The target is a DUF402 domain-containing protein from Staphylococcaceae.

Target sequence: MKEYNVNTYKYDNSIHYSWKSELIEESETYILLKSLPPRKLIHHTRGQTFVYDNASLEFISKSDGFTINTDIYRDGDIEYYCNICSLPILKENNINIVDLDIDMIIDKEGKYYFVDEDEFEINKIKYQYPDSLITKVNHLKENLESLYRNNVFPFDGFLLRNIENLKNYIK

Starting binder sequence: MDELEEEALEVAQEIRSNHSRLRNSSRFRVESGGNRVIVIISNPDGTDRLRIEVFFRDGRPFYVRVRRL

This is the structural model for those sequences.
Amino acid sequence: MKEYNVNTYKYDNSIHYSWKSELIEESETYILLKSLPPRKLIHHTRGQTFVYDNASLEFISKSDGFTINTDIYRDGDIEYYCNICSLPILKENNINIVDLDIDMIIDKEGKYYFVDEDEFEINKIKYQYPDSLITKVNHLKENLESLYRNNVFPFDGFLLRNIENLKNYIK
Amino acid sequence: MDELEEEALEVAQEIRSNHSRLRNSSRFRVESGGNRVIVIISNPDGTDRLRIEVFFRDGRPFYVRVRRL
């Protein structure tokens, strides 16, 4: 089984988070990974290791500027954390992604909302985001929202099937 | 509130900001012992949602265990 180091960066190229995940499948348009508990997340800025006791199914778009990290809990509950980001850069066993601040969260009841829009406003000034990037982030938000609302890949059953497979694996 | 509890609350606030079901209106409950601080984060409906165990070395958080309750 192939394992990747997933590394996220802030816009100034400072490293933010790192974790390890196992490859499920890779295509021209996405990478699908899993991470089993205990999951270790290295928070580089704070110098801390976070440890989570739930599994994660991790979808990385190669084309559409988002990731979806699905937390899968022992009671069967799931939570989706979608992040607006750069396209991934793959080097050897590393997947490198620039975090562009905005998350879209989908709860177990299917309601969604955006968080960290205030973080985006702060980072716009801090990192001096060019206007073209700001326009791109807003477009990526709208596209992600549209994919979810219209049940378009990966929300067309692709994620749910892989979530169910992972749930059966961790029983 | 002592310094370790303040540091642990900062860690918990960051985790809350990254968690779908924990809102800005959620409440923190702190329990301390030794080199460890436990933060329980619950939404306004009163349920305990996350248990965050923050371990300290030399006065700094270095290891954080996160469990859903």

All structures and outcomes here are computed predictions, untested by experiment.

The first trial changes the binder's glutamate 10 to tryptophan. Glu10, in the first helix, only grazes the target's Arg46. The predicted verdict is a loss. The variant cannot be placed on the target with confidence, so the cause is unclear, and the starting design remains the current lead.

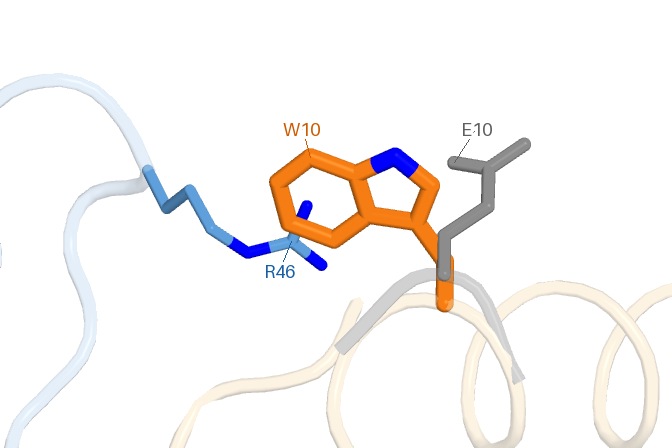
Glutamate 10 to tryptophan near target Arg46, with the old side chain gray, the new one orange and the target blue. Dashes in these pictures mark polar contacts in a single prediction; the description keeps to bonds found in a majority of the models.

Next comes phenylalanine 62 to tyrosine, in the binder's fourth strand, where Phe62 hydrogen bonds backbone to backbone with target Thr49. With this mutation, predicted binding is about the same, and the lead stands. Tyrosine keeps the bond, as expected for a contact made by the main chain.

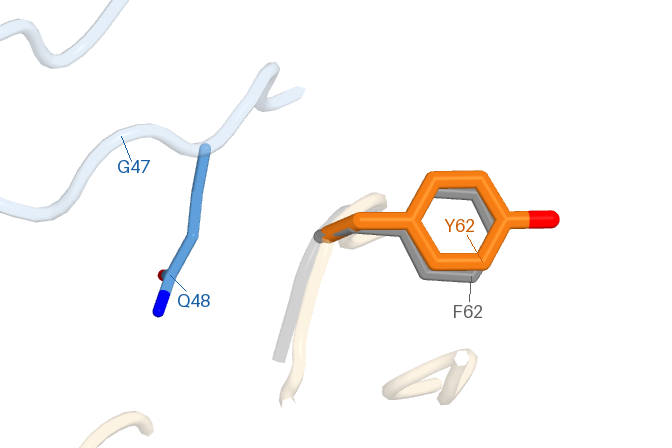
Phenylalanine 62 to tyrosine, beside target Gly47 and Gln48.

At the end of that strand, arginine 68 goes to histidine. Arg68 rests against target Tyr73 and Asp77 and forms salt bridges with Asp75 and Asp77. For this variant, predicted affinity improves greatly, and it becomes the current lead. His68 stays against Tyr73 and makes backbone hydrogen bonds with target Asp53 and Arg74. The binder's loop adjusts too: His19 and Arg21 reach target Tyr73, and Arg21 now pairs with the two aspartates. The shorter side chain may make room for that loop.

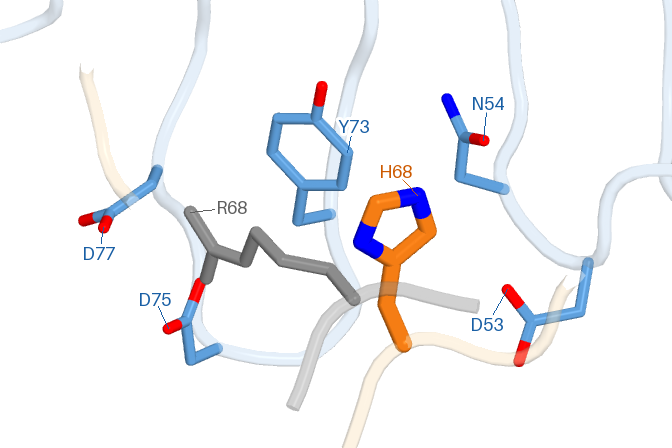
Arginine 68 to histidine, among target Asp53, Asn54, Tyr73, Asp75 and Asp77.

Within the loop, serine 20 changes to glycine. Ser20 hydrogen bonds to target Glu79 through both backbone and side chain. The computed verdict is neutral, so serine stays. Glycine retains the backbone bond, suggesting that the hydroxyl is dispensable.

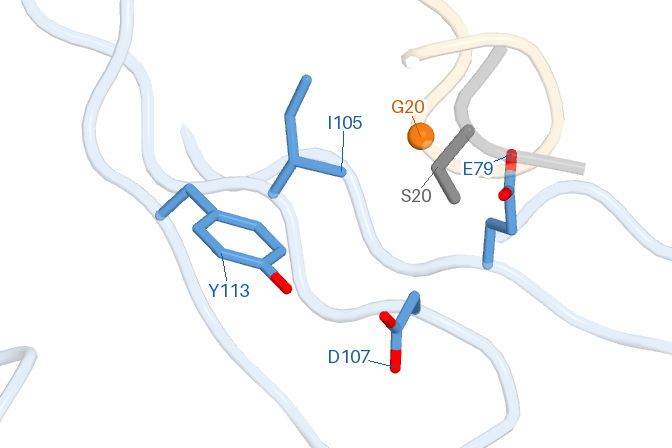
Serine 20 to glycine, near target Glu79, Ile105, Asp107 and Tyr113.

The next trial pairs glutamate 14 to lysine with valine 66 to lysine. Helix residue Glu14 forms a salt bridge with target Arg46, while Val66 bonds to the backbone of target Val51 and Asp53 and lies against Tyr52. If both are introduced, binding is predicted to suffer badly, and the pair is dropped. No reliable pose emerges. Lys14 could repel Arg46, and Lys66 could put a charge where a nonpolar group fits, but the effects cannot be separated.

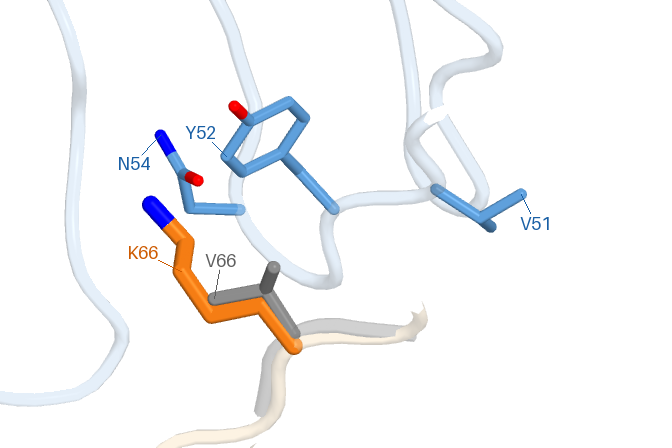
Valine 66 to lysine, overlaid on the earlier pose, with target Val51, Tyr52 and Asn54.

Asparagine 18 to lysine is tried with arginine 21 to methionine. Asn18 makes a backbone hydrogen bond with target Tyr81; Arg21 has its aspartate salt bridges, lies against target Tyr73 and Glu79, and makes a backbone bond with Glu79. Predicted affinity holds steady, leaving the lead unchanged. Lys18 only brushes the target, and Met21 leans on target Lys108. New contacts from binder Val11 to target Phe50 and His68 to target Asp53 may offset the lost bonds.

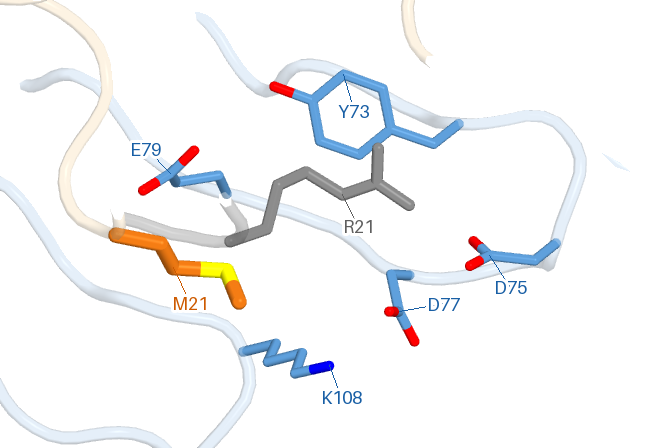
Arginine 21 to methionine, with target Tyr73, Asp75, Asp77, Glu79 and Lys108.

Proline 61 to leucine alters a strand residue that has only glancing contact with target Gln48. The modelled verdict is neutral, and proline is kept. Leucine sits more fully against Gln48, but the extra contact apparently adds little.

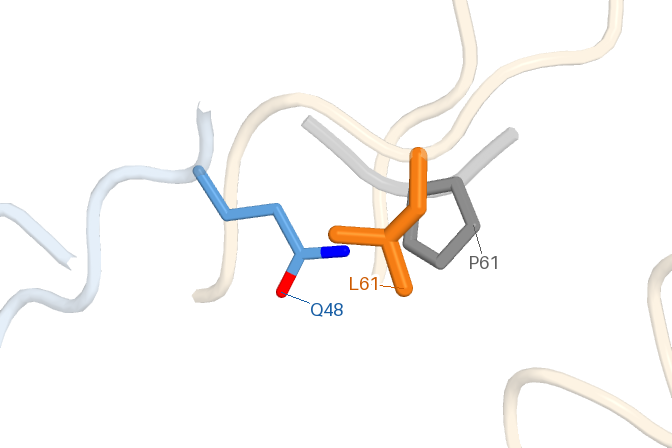
Proline 61 to leucine, beside target Gln48.

Arginine 21 to lysine is now combined with phenylalanine 62 to tyrosine, changing the residues that hold the target's aspartates and Thr49, respectively. With these two, predicted binding is impaired, and neither is kept. Lys21 still pairs with target Asp77 but loses Asp75 and Tyr73 and approaches the like-charged Lys108. Since Tyr62 alone was neutral on the starting design, lysine is the likelier cause.

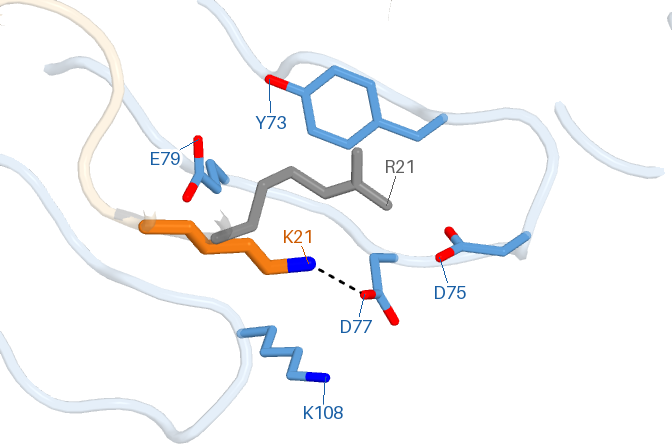
Arginine 21 to lysine, with target Tyr73, Asp75, Asp77, Glu79 and Lys108.

Back in the helix, valine 11 goes to glutamine. In the current lead, Val11 scarcely reaches target Phe50. This variant's predicted affinity improves, making it the new lead. Gln11 hydrogen bonds to target Gln48, and binder Arg23 gains a salt bridge with target Asp107. A longer, polar side chain seems to find a partner that valine could not.

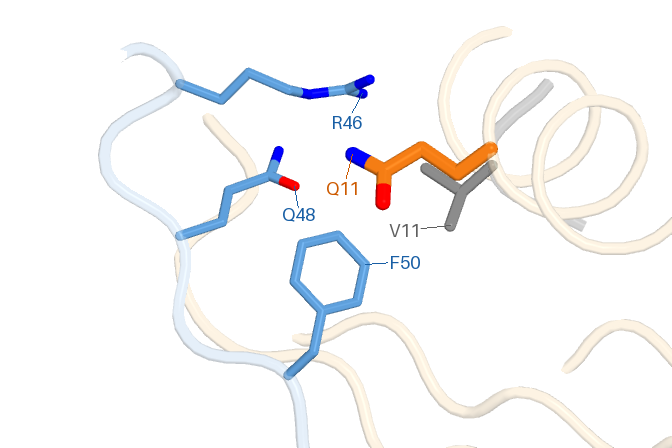
Valine 11 to glutamine, near target Arg46, Gln48 and Phe50.

Glutamate 7 to lysine comes with serine 20 to leucine. Glu7, in the helix, has no lasting target contact, and Ser20 bonds to target Glu79. The computed verdict is neutral, so both are set aside. Lys7 likewise finds no partner. Leu20 keeps the backbone bond and settles against target Ile105, Asp107 and Tyr113, but binder Arg23 loses its salt bridge, perhaps cancelling any benefit.

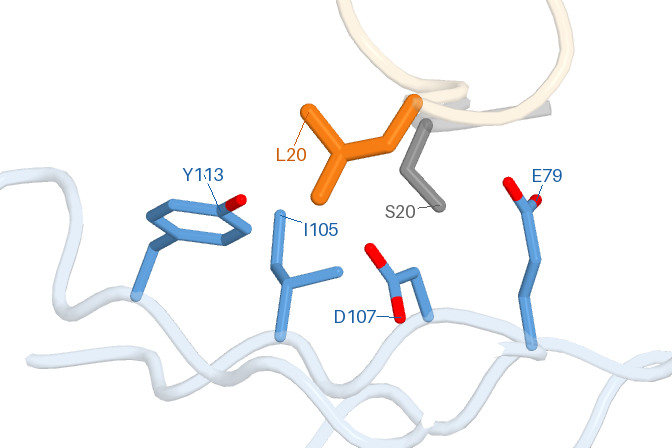
Serine 20 to leucine, among target Glu79, Ile105, Asp107 and Tyr113.

Arginine 21 to methionine returns on its own, again replacing the partner of target Asp75, Asp77 and Glu79. With this mutation, binding is expected to weaken, and arginine stays. Met21 touches target Tyr73 and Lys108 but cannot form salt bridges, which probably explains the cost. Its earlier neutral result came with Lys18 and a different lead, a reminder that a mutation's effect depends on context.

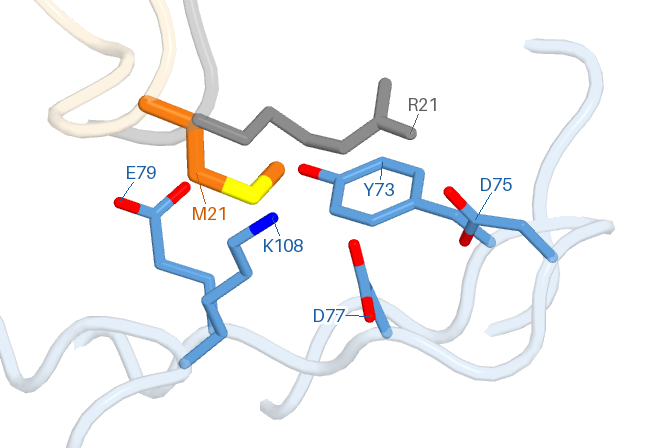
Arginine 21 to methionine as a single mutation, with target Tyr73, Asp75, Asp77, Glu79 and Lys108.

Two strand mutations follow, arginine 60 to glutamate and valine 66 to proline. Arg60 has no steady partner, whereas Val66 pairs with the backbone of target Val51 and Asp53. Predicted affinity declines steeply, and the lead stands. There is no trustworthy pose to inspect. Proline lacks the amide hydrogen used in strand pairing, making it the chemical suspect, although Glu60 may contribute.

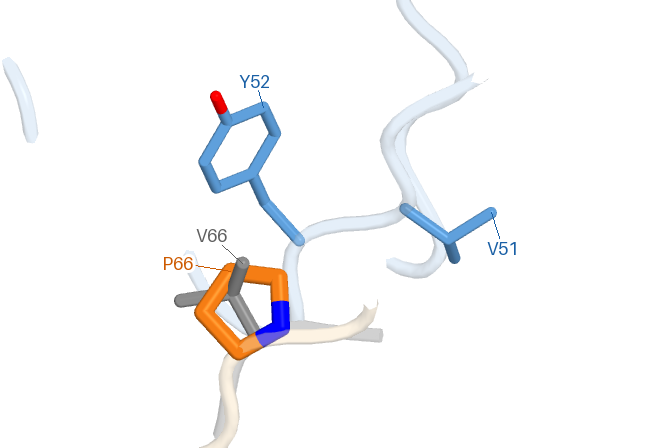
Valine 66 to proline, overlaid on the earlier pose, with target Val51 and Tyr52.

Arginine 21 to histidine is paired with arginine 49 to asparagine. Arg21 holds the target's acidic patch, and Arg49, in the third strand, just skims target Asp75. The predicted verdict is a large loss, and both are discarded. His21 makes only a hydrogen bond to target Glu79, and Asn49 has no steady contact. Binder His19 loses its bonds to target Glu79 and Tyr81, and Ser20 its backbone bond, suggesting that the loop has slipped.

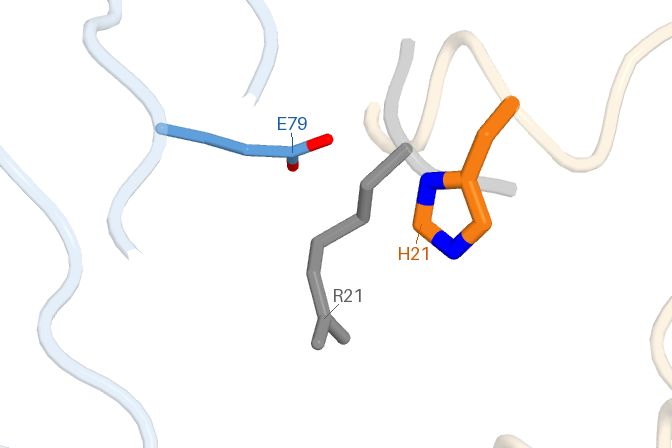
Arginine 21 to histidine near target Glu79, with the old binder overlaid on the new pose.

Histidine 19 to arginine is tried with tyrosine 63 to glutamate. His19 hydrogen bonds to target Tyr73, Glu79 and Tyr81, and strand residue Tyr63 lies across target Thr49 and Val51. With both introduced, predicted binding improves, and this becomes the current lead. Arg19 touches the target only lightly, and Glu63 keeps just Val51, while binder Arg65 and His68 gain contact with target Val51 and Asn54, respectively. These contacts do not clearly explain the gain, and neither mutation can be credited alone.

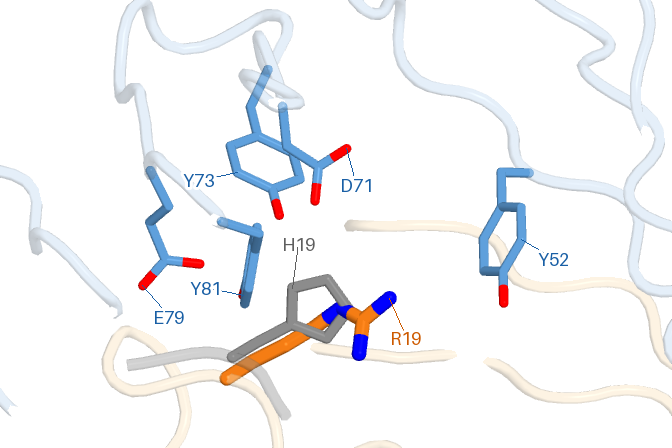
Histidine 19 to arginine, with target Tyr52, Asp71, Tyr73, Glu79 and Tyr81.

Serine 20 to valine again replaces the residue doubly bonded to target Glu79. For this variant, modelled affinity declines, so serine remains. Val20 rests on target Asp107 and Tyr113 but loses both bonds. Glycine and leucine kept the backbone bond, so valine's branching close to the main chain may disfavor the required loop shape.

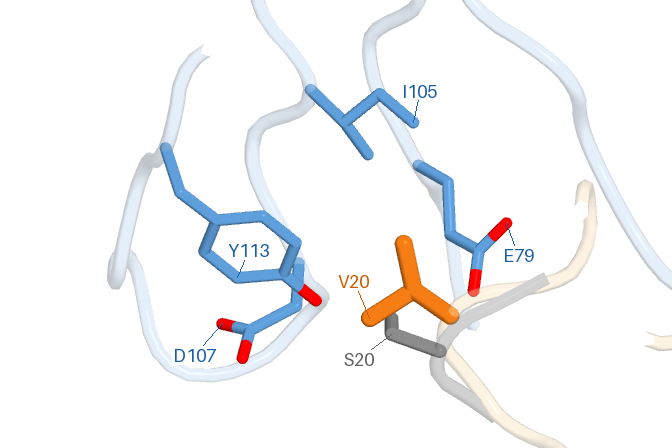
Serine 20 to valine, near target Glu79, Ile105, Asp107 and Tyr113.

Proline 61 to isoleucine accompanies arginine 65 to histidine. In the current lead, these strand residues rest on target Gln48 and Val51, respectively. The computed verdict is neutral, and the lead is unchanged. Both replacements keep those contacts, suggesting tolerant positions, while binder Gln11 trades its bond to Gln48 for contact with target Phe50.

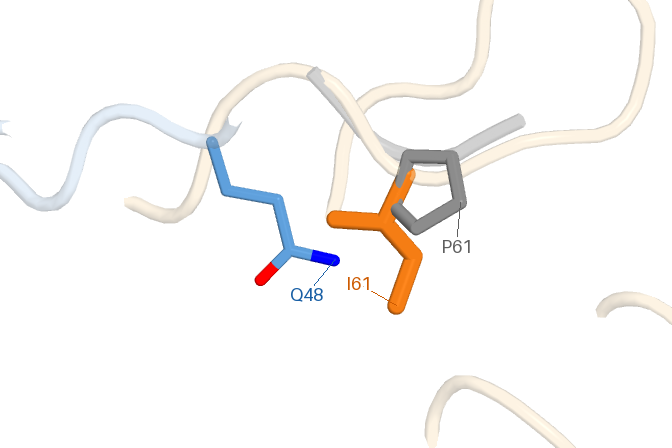
Proline 61 to isoleucine, beside target Gln48.

Serine 20 to tyrosine and arginine 21 to lysine together change the loop residues that grip target Glu79, Asp75 and Asp77. If both are introduced, predicted binding is severely impaired, and they are not kept. Tyr20 has no stable contact, and Lys21 lies against target Tyr113 with no salt bridges. The loop appears displaced, though the blame cannot be divided.

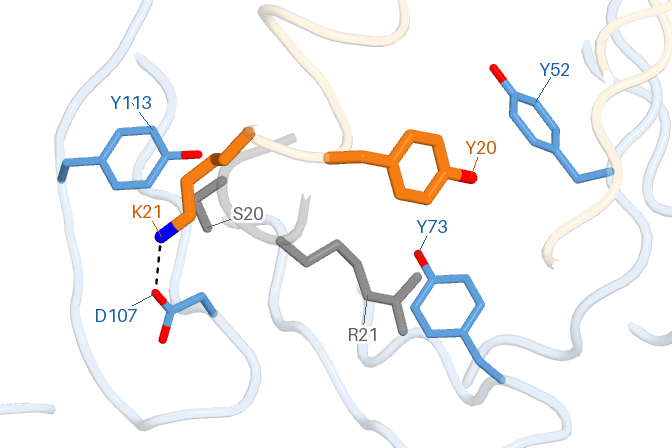
Serine 20 to tyrosine and arginine 21 to lysine, with the old binder overlaid on the new pose and target Tyr52, Tyr73, Asp107 and Tyr113.

Aspartate 48 to asparagine changes a binder loop residue with no steady target contact. For this variant, predicted affinity declines, and aspartate is retained. Asn48 also makes no lasting contact, so the interface offers no clear explanation.

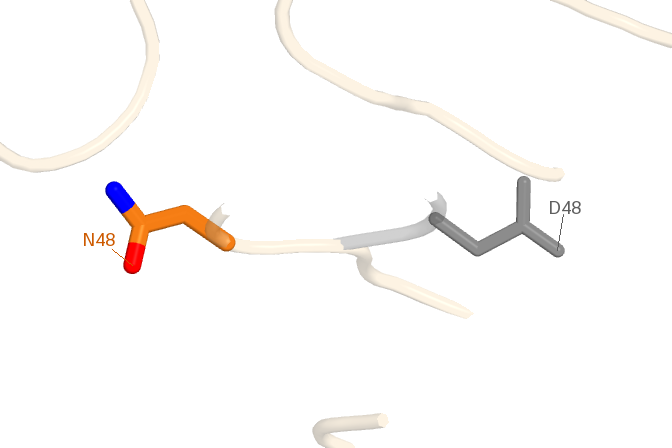
Aspartate 48 to asparagine, with the old binder overlaid on the new pose and no target residue near enough to draw.

The best design overall carries valine 11 to glutamine, histidine 19 to arginine, tyrosine 63 to glutamate and arginine 68 to histidine. It is predicted to bind far better than the start, with a confidently modelled interface.

Final binder sequence: MDELEEEALEQAQEIRSNRSRLRNSSRFRVESGGNRVIVIISNPDGTDRLRIEVFFRDGRPFEVRVRHL

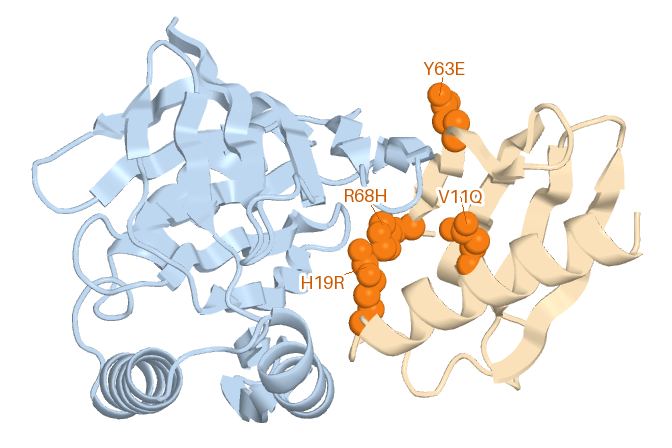
The final complex, with the target pale blue, the binder pale orange and the changed side chains as orange spheres.

For this target, the predictions favor a binder strand that pairs through positions 62, 64 and 66 with the backbone of target Thr49, Val51 and Asp53, with valines at 64 and 66 against target Phe50 and Tyr52. They prefer histidine to arginine at 68, beside target Tyr73, and arginine at 21 to engage target Asp75 and Asp77. Position 20 should keep its backbone bond to target Glu79, as serine, glycine and leucine do. In the helix, glutamine at 11 and glutamate at 14 suit target Gln48 and Arg46. Arg19 and Glu63 are favored as a pair, while positions 61, 62 and 65 seem to tolerate some change.

The predictions argue against tryptophan at 10, valine at 20, replacing Arg21, and asparagine at 48. Lysine at 14, tyrosine at 20, and lysine or proline at 66 also look risky, though each was tried only alongside another mutation.